Student: I'm starting from an antibody Fv against a ferrous iron transporter FeoA-like domain-containing protein from Alphaproteobacteria. H: marks the heavy chain, L: the light, and each chain is numbered straight through.
Target: MNMTTPVSTLREGFKGIVKNIDLEPIMKKRLIELGITPETKLTVVNKQKSGYMIIATENFKLAFDSYIAKHIIVQPIN
Starting design, VH and VL: VH: QVQLVESGGGVVQPGRSLRLSCAASGFTFSDYHMHWVRQAPGKGLEWVAVIAYDGDFKSYIESVKGRFTISRDNSKNTLYLQMNSLRVEDTAVYYCALDNPDDPSALHNWGQGTLVTVSS VL: DVVMTQSPLSLAVTLGQPASISCRSTQSLGNYIVLSFPNWFQQRPGQSPRRLIYKVSNLDSGVPDRFSGSESGTDFTLKISRVEAEDVGLYYCMQKVPGRFTFGQGTKVEIK

Predicted structure:
């Protein structure tokens, strides 16, 4: 499946590869500085019913709200 | 037009209870997370509690856990705050505010507030 | 824990002069990095709060363009390019964190 989807649609435990970051320049810059770039692998660690989400990369965990989660575009790899 | 109207404030003794209401109109209430924020006289804003749009998630500031309960009735477009075991430090103006999870907006509309005074 | 610290807590400004309020946050919570972008609120005397700026630099509808927001690392700044009499009041930064919001202590802006 080569389809992409917002990371907000992945369930806990699922993995994806970042393809695009459809956020304002300030937010995109902060994600890139943290190492969230195209081709970064991530795993969804936790999703709250509020839409707040925690992902893990190779080196760290990152927490963000549903707005950000809807604009990080991933290709699922599970 | 978005409107949020708080009610139920008053003067009560420590250890007593009050129930605050926030009547909402002018928007689809069931699409929004709702918050209570309070402001003690002469003090700053303090976030108190949140309830998710469907009521399935609630969170509270530590100082009110076990005493306050946030709830909502989406059929009546109403947010509630049940405040039990009230303390003098709970004295504040209580505001309700909305939070749209599908928009980059948080707390973009606020009510006018209702005053709760807890004194002997 | 994520802590919002505002500076200054009180600011007296001559009409027509600029004002600047800063807000600093710790970006870590336990073993997570928290990615959050502060909002700014104004509270005029005797009124409820209103949002001025969301997500660092976006002006809310109806907010004059003399207000602006910016960031540098963990420092977030609200600026008023030329203070007017109607700008008197309290100003707060706020950010979302998992399961709650946090406000700064507030900054009182007065005309001197």
């Amino acid at each position: 499946m080569n389809m992409t989807t917002p990371v907000s649609t992945l369930r806990e435990g699922f993995k994806g590869i970042v393809k695009n970051i459809d956020l304002e320049p300030i937010m995109k810059k902060r994600l890139i500085e943290l190492g969230i770039t195209p081709e970064t692998k991530l795993t969804v660690v936790n999703k709250q019913k509020s839409g707040y989400m925690i992902i893990a990369t190779e080196n760290f965990k990152l927490a963000f709200d549903s707005y950000i989660a809807k604009h990080i575009i991933v290709q699922p790899i599970n | 037009q978005v409107q949020l109207v708080e009610s139920g404030g008053g003067v009560v003794q420590p250890g007593r209870s009050l129930r605050l209401s926030c009547a909402a109109s002018g928007f689809t209430f069931s699409d929004y997370h709702m918050h209570w924020v309070r402001q003690a006289p002469g003090k700053g804003l303090e976030w108190v509690a949140v309830i998710a749009y469907d009521g399935d998630f609630k969170s509270y500031i530590e100082s009110v856990k076990g005493r306050f309960t946030i709830s909502r009735d989406n059929s009546k477009n109403t947010l509630y705050l049940q405040m039990n075991s009230l303390r003098v430090e709970d004295t504040a103006v209580y505001y309700c505010a909305l939070d749209n999870p599908d928009d980059p907006s948080a707390l973009h509309n606020w009510g006018q507030g209702t005053l709760v005074t807890v004194s002997s | 824990d994520v802590v919002m610290t505002q500076s200054p807590l009180s600011l007296a400004v001559t009409l027509g002069q600029p004002a600047s309020i800063s807000c600093r946050s710790t970006q870590s919570l336990g073993n997570y990095i928290v990615l959050s972008f502060p909002n700014w609120f104004q509270q005029r005397p005797g009124q409820s709060p209103r949002r001025l700026i969301y997500k660092v630099s976006n002006l809310d509808s109806g907010v004059p363009d003399r207000f602006s927001g910016s960031e540098s690392g963990t420092d977030f700044t609200l600026k008023i390019s030329r203070v007017e009499a109607e700008d008197v009041g309290l100003y707060y930064c706020m950010q979302k964190v998992p399961g709650r919001f946090t406000f700064g202590q507030g900054t009182k802006v007065e005309i001197k």
How does it sit?

Tutor: The light chain covers most of the site. In CDR-L1, L:Ile33 and L:Leu35 pair backbone to backbone with a target strand at Lys61 and Ala63, while L:Leu35 and L:Phe37 also lean on helix residues such as target Met27, Leu31 and Ile68. The heavy chain works the edges: H:His33 and H:Phe57 meet target Ser50, H:Asp102 forms a salt bridge with target Lys70, and H:Pro104 rests on target Tyr67. All of this is modelled: the structures and the binding changes we discuss are a computer's predictions, not observations.

Student: Take two CDR-L1 edits, L:Y32V + L:F37Y. Does this design reduce the binder's affinity for the target?

Tutor: No, predicted affinity increases, and both edits carry forward. L:Tyr32 touched target Ile54 and Lys61; L:Val32 lies on Lys61, Leu62 and Ala63. L:Phe37 packed on Ile26, Met27, Arg30 and Ile68; L:Tyr37 keeps Met27 and Ile68, adds Tyr67 and hydrogen-bonds Glu24. Perhaps the hydroxyl helps by giving an aromatic ring a polar partner, but the edits came together, so neither earns sole credit.

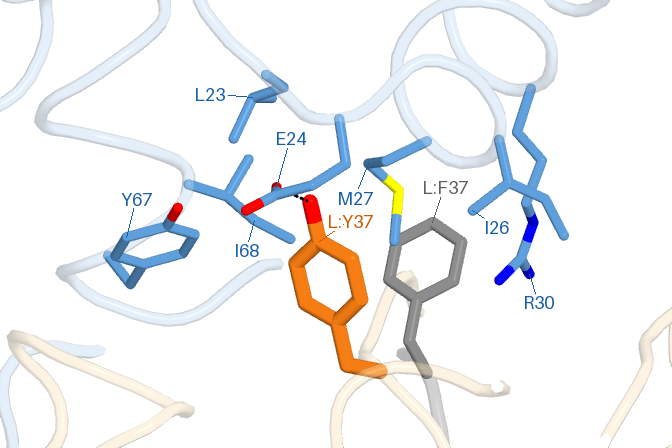
L:F37Y, with the old side chain gray, the new one orange, and target Glu24, Met27, Tyr67 and Ile68 among the residues in blue. Throughout, dashed lines are the polar contacts of just the one model drawn; the discussion ignores those that don't recur across predictions.

Student: Next, H:P104D in CDR-H3 + L:L35I in CDR-L1. True or false: compared with the current lead, this changes binding very little.

Tutor: False; predicted binding deteriorates badly, and the lead stands. H:Pro104 packed on target Tyr67. L:Leu35 filled a pocket of Met27, Arg30, Leu31, Leu34 and Leu62 and paired with Ala63 through its backbone. The model can't place the new side chains reliably, so their contacts are unknown. A charged Asp probably suits Tyr67's ring less well than Pro, though the two edits can't be separated.

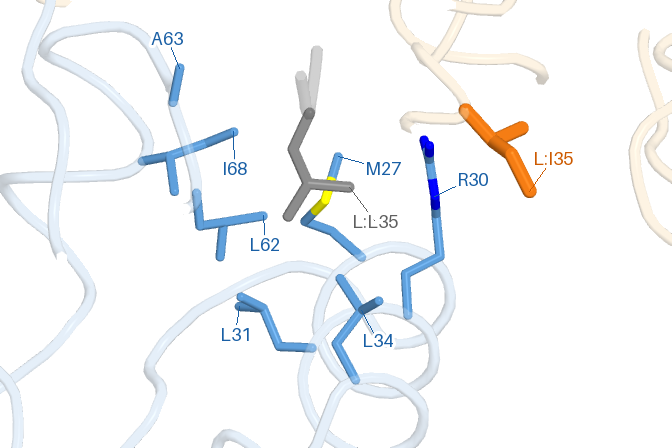
L:L35I laid onto the earlier design's pose, near target Met27, Leu31, Leu34, Leu62 and Ile68.

Student: If we swap in H:D54S, in CDR-H2, does the binder hold onto the target any differently?

Tutor: Yes, it is predicted to lose some hold, so the edit is dropped. H:Asp54 made a salt bridge with target Lys49, and H:Ser54 has no lasting contact. The likely reason is charge: Ser is neutral and can't replace that attraction.

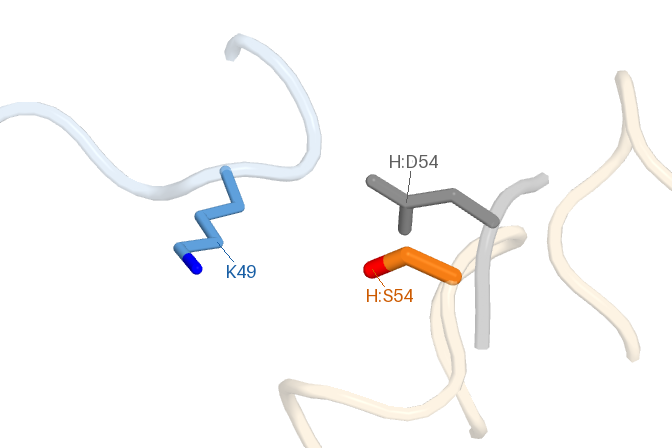
H:D54S beside target Lys49.

Student: What about H:D54N + L:V32T? Does that design reduce affinity?

Tutor: Yes, predicted affinity decreases, and the current lead stays. H:Asn54 also loses the salt bridge with target Lys49, and L:Thr32 keeps Lys61 but gives up Leu62 and Ala63. H:His33 lets go of Ser50 as well. Asn is nearly Asp's size but uncharged, which again points to charge, although L:V32T may share the blame.

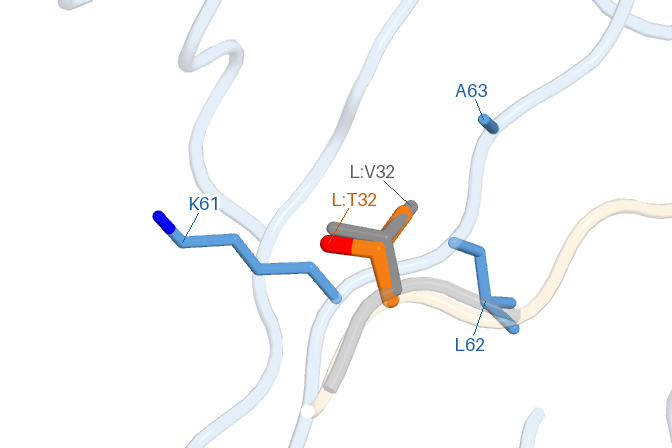
L:V32T near target Lys61, Leu62 and Ala63.

Student: Now L:V34A in CDR-L1 + L:G99P in CDR-L3. True or false: binding changes very little.

Tutor: False; the prediction is a large deterioration, and neither edit is kept. The contacts don't explain its size. L:Val34 only grazed target Arg30, Tyr52 and Ala63, and L:Ala34 still grazes two of them. L:Gly99 lightly brushed Gln48, Ser50 and Tyr52, and L:Pro99 has no stable contact. Proline's rigidity may disturb the loop, but that is a guess.

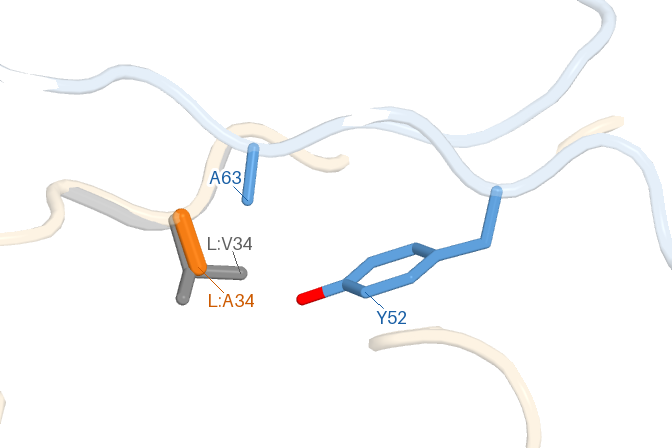
L:V34A near target Tyr52 and Ala63.

Student: If we swap in L:K96H + L:P98F, both in CDR-L3, does the binder hold on any differently?

Tutor: Not really; the prediction is about the same, so the lead is unchanged. L:Lys96 trades its salt bridge with target Asp65 for packing on Asp65 and Tyr52. L:Pro98 touched only Tyr52, whereas L:Phe98 also reaches Ile54 and Ala63 and hydrogen-bonds Gln48 and Tyr52 through its backbone. Contacts lost elsewhere, including H:His33 to Ser50, may offset those gains.

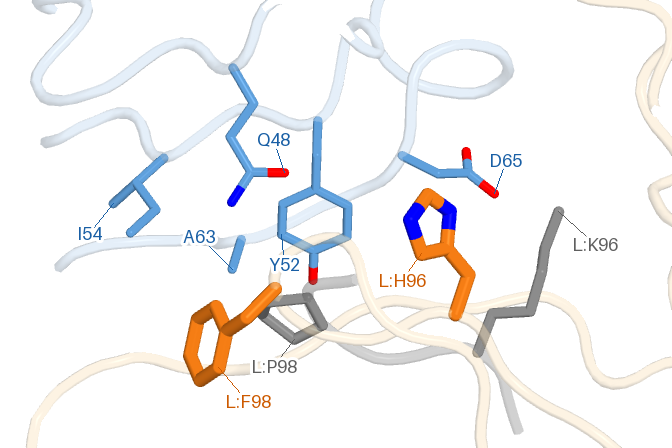
L:K96H and L:P98F near target Gln48, Tyr52, Ile54, Ala63 and Asp65.

Student: Does L:V32Y + L:Y37L, back in CDR-L1, reduce the binder's affinity?

Tutor: Yes, sharply, according to the prediction, and the lead holds. L:Tyr32 keeps target Lys61 and Ala63 but misses Leu62. L:Tyr37 had a hydrogen bond to Glu24 and packed on Met27, Tyr67 and Ile68; L:Leu37 retains only Met27. Leu has neither ring nor hydroxyl, a plausible cause, though the pair was tried together.

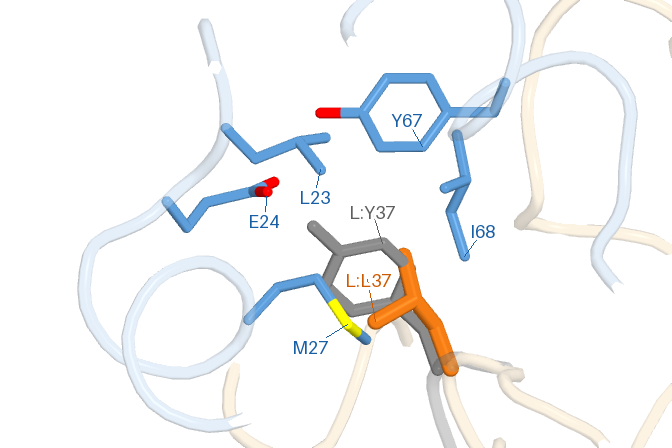
L:Y37L near target Glu24, Met27, Tyr67 and Ile68.

Student: True or false: H:F57W, in CDR-H2, changes binding very little.

Tutor: False; predicted binding improves, and H:Trp57 joins the current lead. Both residues pack on target Lys49 and Ser50, and H:His33 actually loses its contacts with Ser50. The contact list therefore doesn't account for the gain. Trp's larger aromatic surface may cover those residues better.

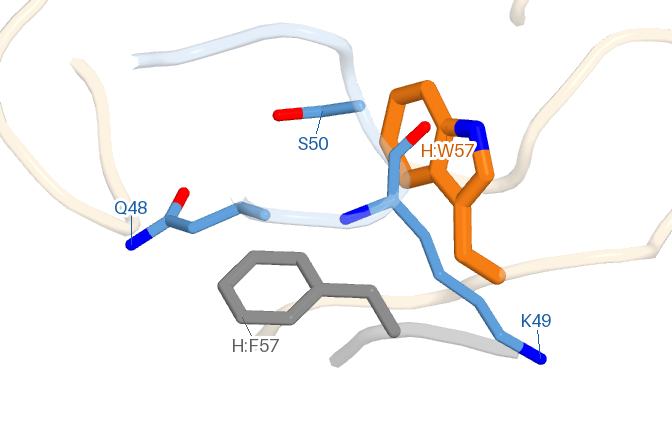
H:F57W over target Gln48, Lys49 and Ser50.

Student: If we swap in L:S36F in CDR-L1 + L:K55T in CDR-L2, is the hold any different?

Tutor: Yes, the binder is predicted to lose a great deal of hold, so both edits go. L:Phe36 preserves the backbone hydrogen bond to target Arg30. L:Lys55 had a salt bridge with Glu24 and packed on Tyr67, while L:Thr55 merely packs on Met27. Losing the positive charge beside an acid probably hurts, but bulky L:Phe36 could matter too.

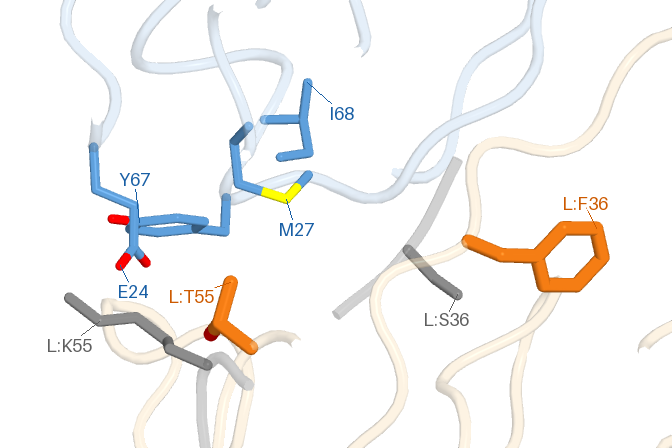
L:S36F and L:K55T near target Glu24, Met27, Tyr67 and Ile68.

Student: Does L:L35F + L:P98E, in CDR-L1 and CDR-L3, reduce affinity?

Tutor: No, predicted affinity increases, and both edits carry forward. L:Phe35 packs on target Met27, Arg30, Leu31, Leu34 and Ile68 and keeps its backbone pairing with Ala63. L:Glu98 still touches Tyr52 and adds packing and a hydrogen bond at Gln48. A large greasy ring plausibly suits that pocket, and a polar side chain suits Gln48, but the credit is shared.

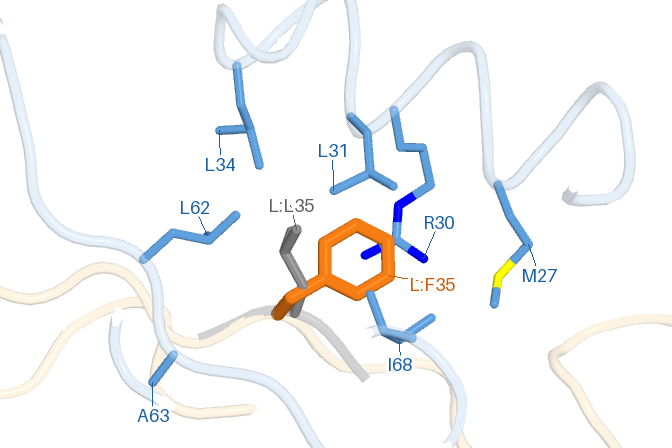
L:L35F among target Met27, Arg30, Leu31, Leu34 and Ile68.

Student: H:D56N, in CDR-H2: true or false, it changes binding very little?

Tutor: True, as far as the prediction goes, and the lead stays put. H:Asp56 only skims target Lys49 in this lead, and so does H:Asn56. With so little contact, there is little to lose.

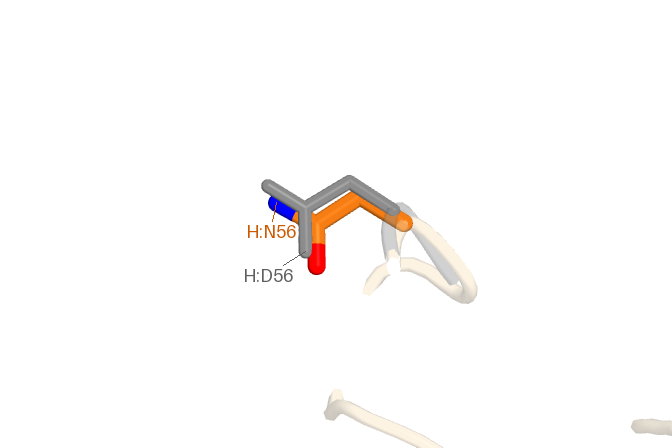
H:D56N, with no target residue close enough to be drawn.

Student: And if we swap in H:D56T there, does the hold differ?

Tutor: Not really; predicted binding is about the same, and the lead remains. H:Thr56 has no lasting target contact, which fits a position that contributes little.

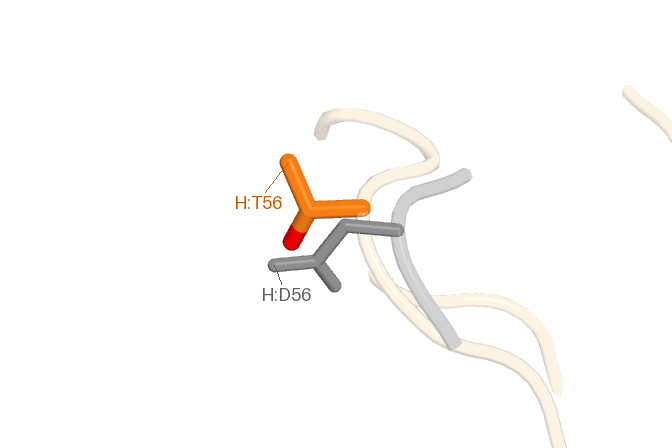
H:D56T, again with no target residue close enough to be drawn.

Student: Does H:P104I in CDR-H3 + L:V32Q in CDR-L1 reduce affinity?

Tutor: Yes, predicted affinity decreases, and neither edit is kept. H:Ile104 still packs on target Tyr67. L:Gln32 touches Ile54, Lys61 and Ala63 but leaves Leu62. H:Pro101 also loses its backbone hydrogen bond to Ser66. Polar Gln may suit the greasy part of this patch less than Val, though the edits aren't separated.

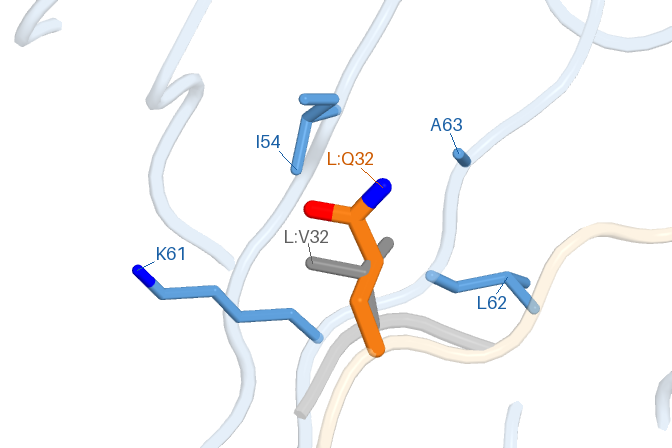
L:V32Q near target Ile54, Lys61, Leu62 and Ala63.

Student: True or false: L:F35P, in CDR-L1, changes binding very little.

Tutor: False; predicted binding deteriorates badly, and L:Phe35 stays. L:Pro35 keeps only target Leu34 from the pocket and loses the backbone pairing with Ala63. Proline has no backbone N-H to offer and a much smaller side chain, a likely reason for the drop.

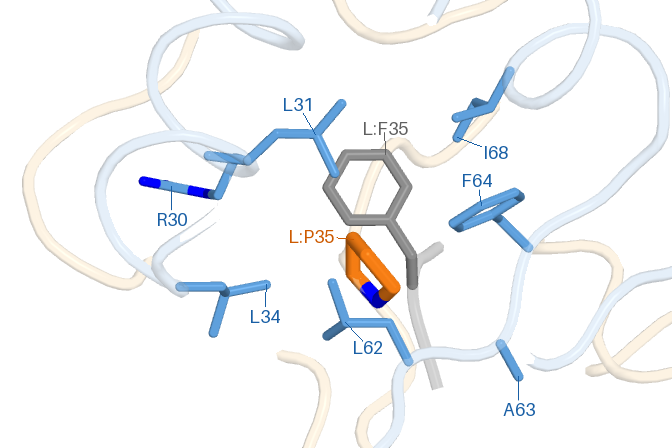
L:F35P near target Arg30, Leu31, Leu34, Ala63 and Ile68.

Student: If we swap in H:D102Y in CDR-H3 + L:Y37G in CDR-L1, does the hold change?

Tutor: Yes, the binder is predicted to lose hold heavily, and the lead survives. H:Asp102 had a salt bridge with target Lys70. L:Tyr37 hydrogen-bonded Asp65 and packed on Met27, Tyr67 and Ile68. Neither replacement can be positioned with confidence. Tyr lacks Asp's charge and Gly has no side chain, so both edits plausibly cost something.

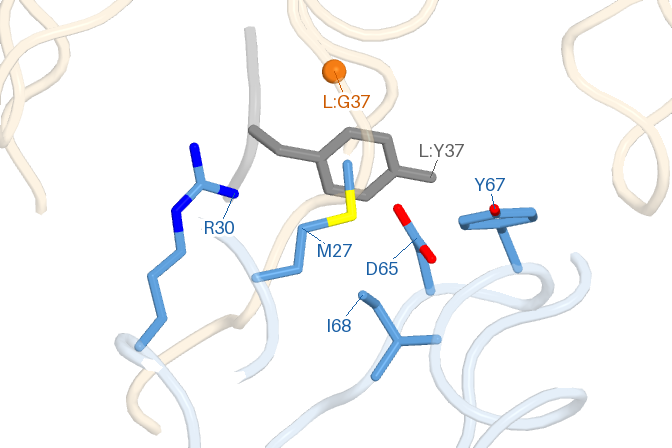
L:Y37G near target Met27, Arg30, Asp65, Tyr67 and Ile68.

Student: So where does that leave us?

Tutor: The best design overall is the starting one with L:Y32V + L:F37Y + H:F57W + L:L35F + L:P98E, predicted to bind far better than the start.
Final design, VH and VL: VH: QVQLVESGGGVVQPGRSLRLSCAASGFTFSDYHMHWVRQAPGKGLEWVAVIAYDGDWKSYIESVKGRFTISRDNSKNTLYLQMNSLRVEDTAVYYCALDNPDDPSALHNWGQGTLVTVSS VL: DVVMTQSPLSLAVTLGQPASISCRSTQSLGNVIVFSYPNWFQQRPGQSPRRLIYKVSNLDSGVPDRFSGSESGTDFTLKISRVEAEDVGLYYCMQKVEGRFTFGQGTKVEIK

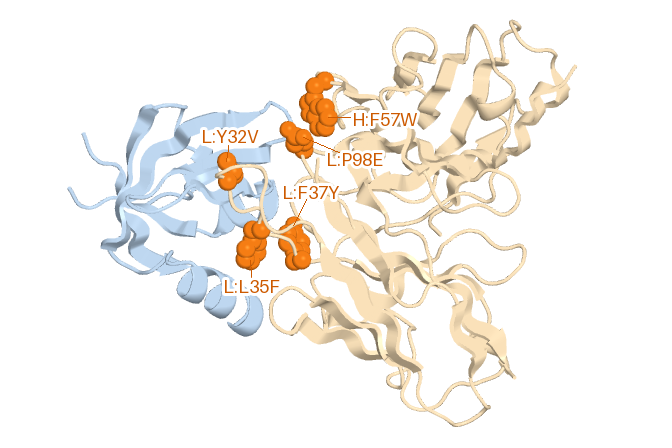
The whole final complex, target pale blue and binder pale orange, with the side chains that differ from the start as orange spheres.

Student: What does this target want from a binder, then?

Tutor: The predictions favor a CDR-L1 that pairs with the target strand at Lys61 and Ala63 and fills the greasy pocket beside it. At L:35 they favor a large hydrophobic side chain, ideally Phe, and clearly not Pro. L:37 seems to want Tyr, a ring with a hydroxyl, rather than Leu or Gly. L:32 seems to prefer compact, greasy Val to Thr, Gln or Tyr. Those last two preferences rest on paired edits.

Around the edges, charge matters. Keep Asp at H:54, where Ser alone is predicted to weaken binding, and probably Asp at H:102 facing target Lys70 and Lys at L:55 near target Glu24. Trp is favored at H:57, Glu looks useful at L:98 beside target Gln48, and Pro is the safer choice at H:104. H:56 tolerates change. Avoid stripping charges that face an opposite charge, and be wary of Pro at L:99, where the cause remains unclear.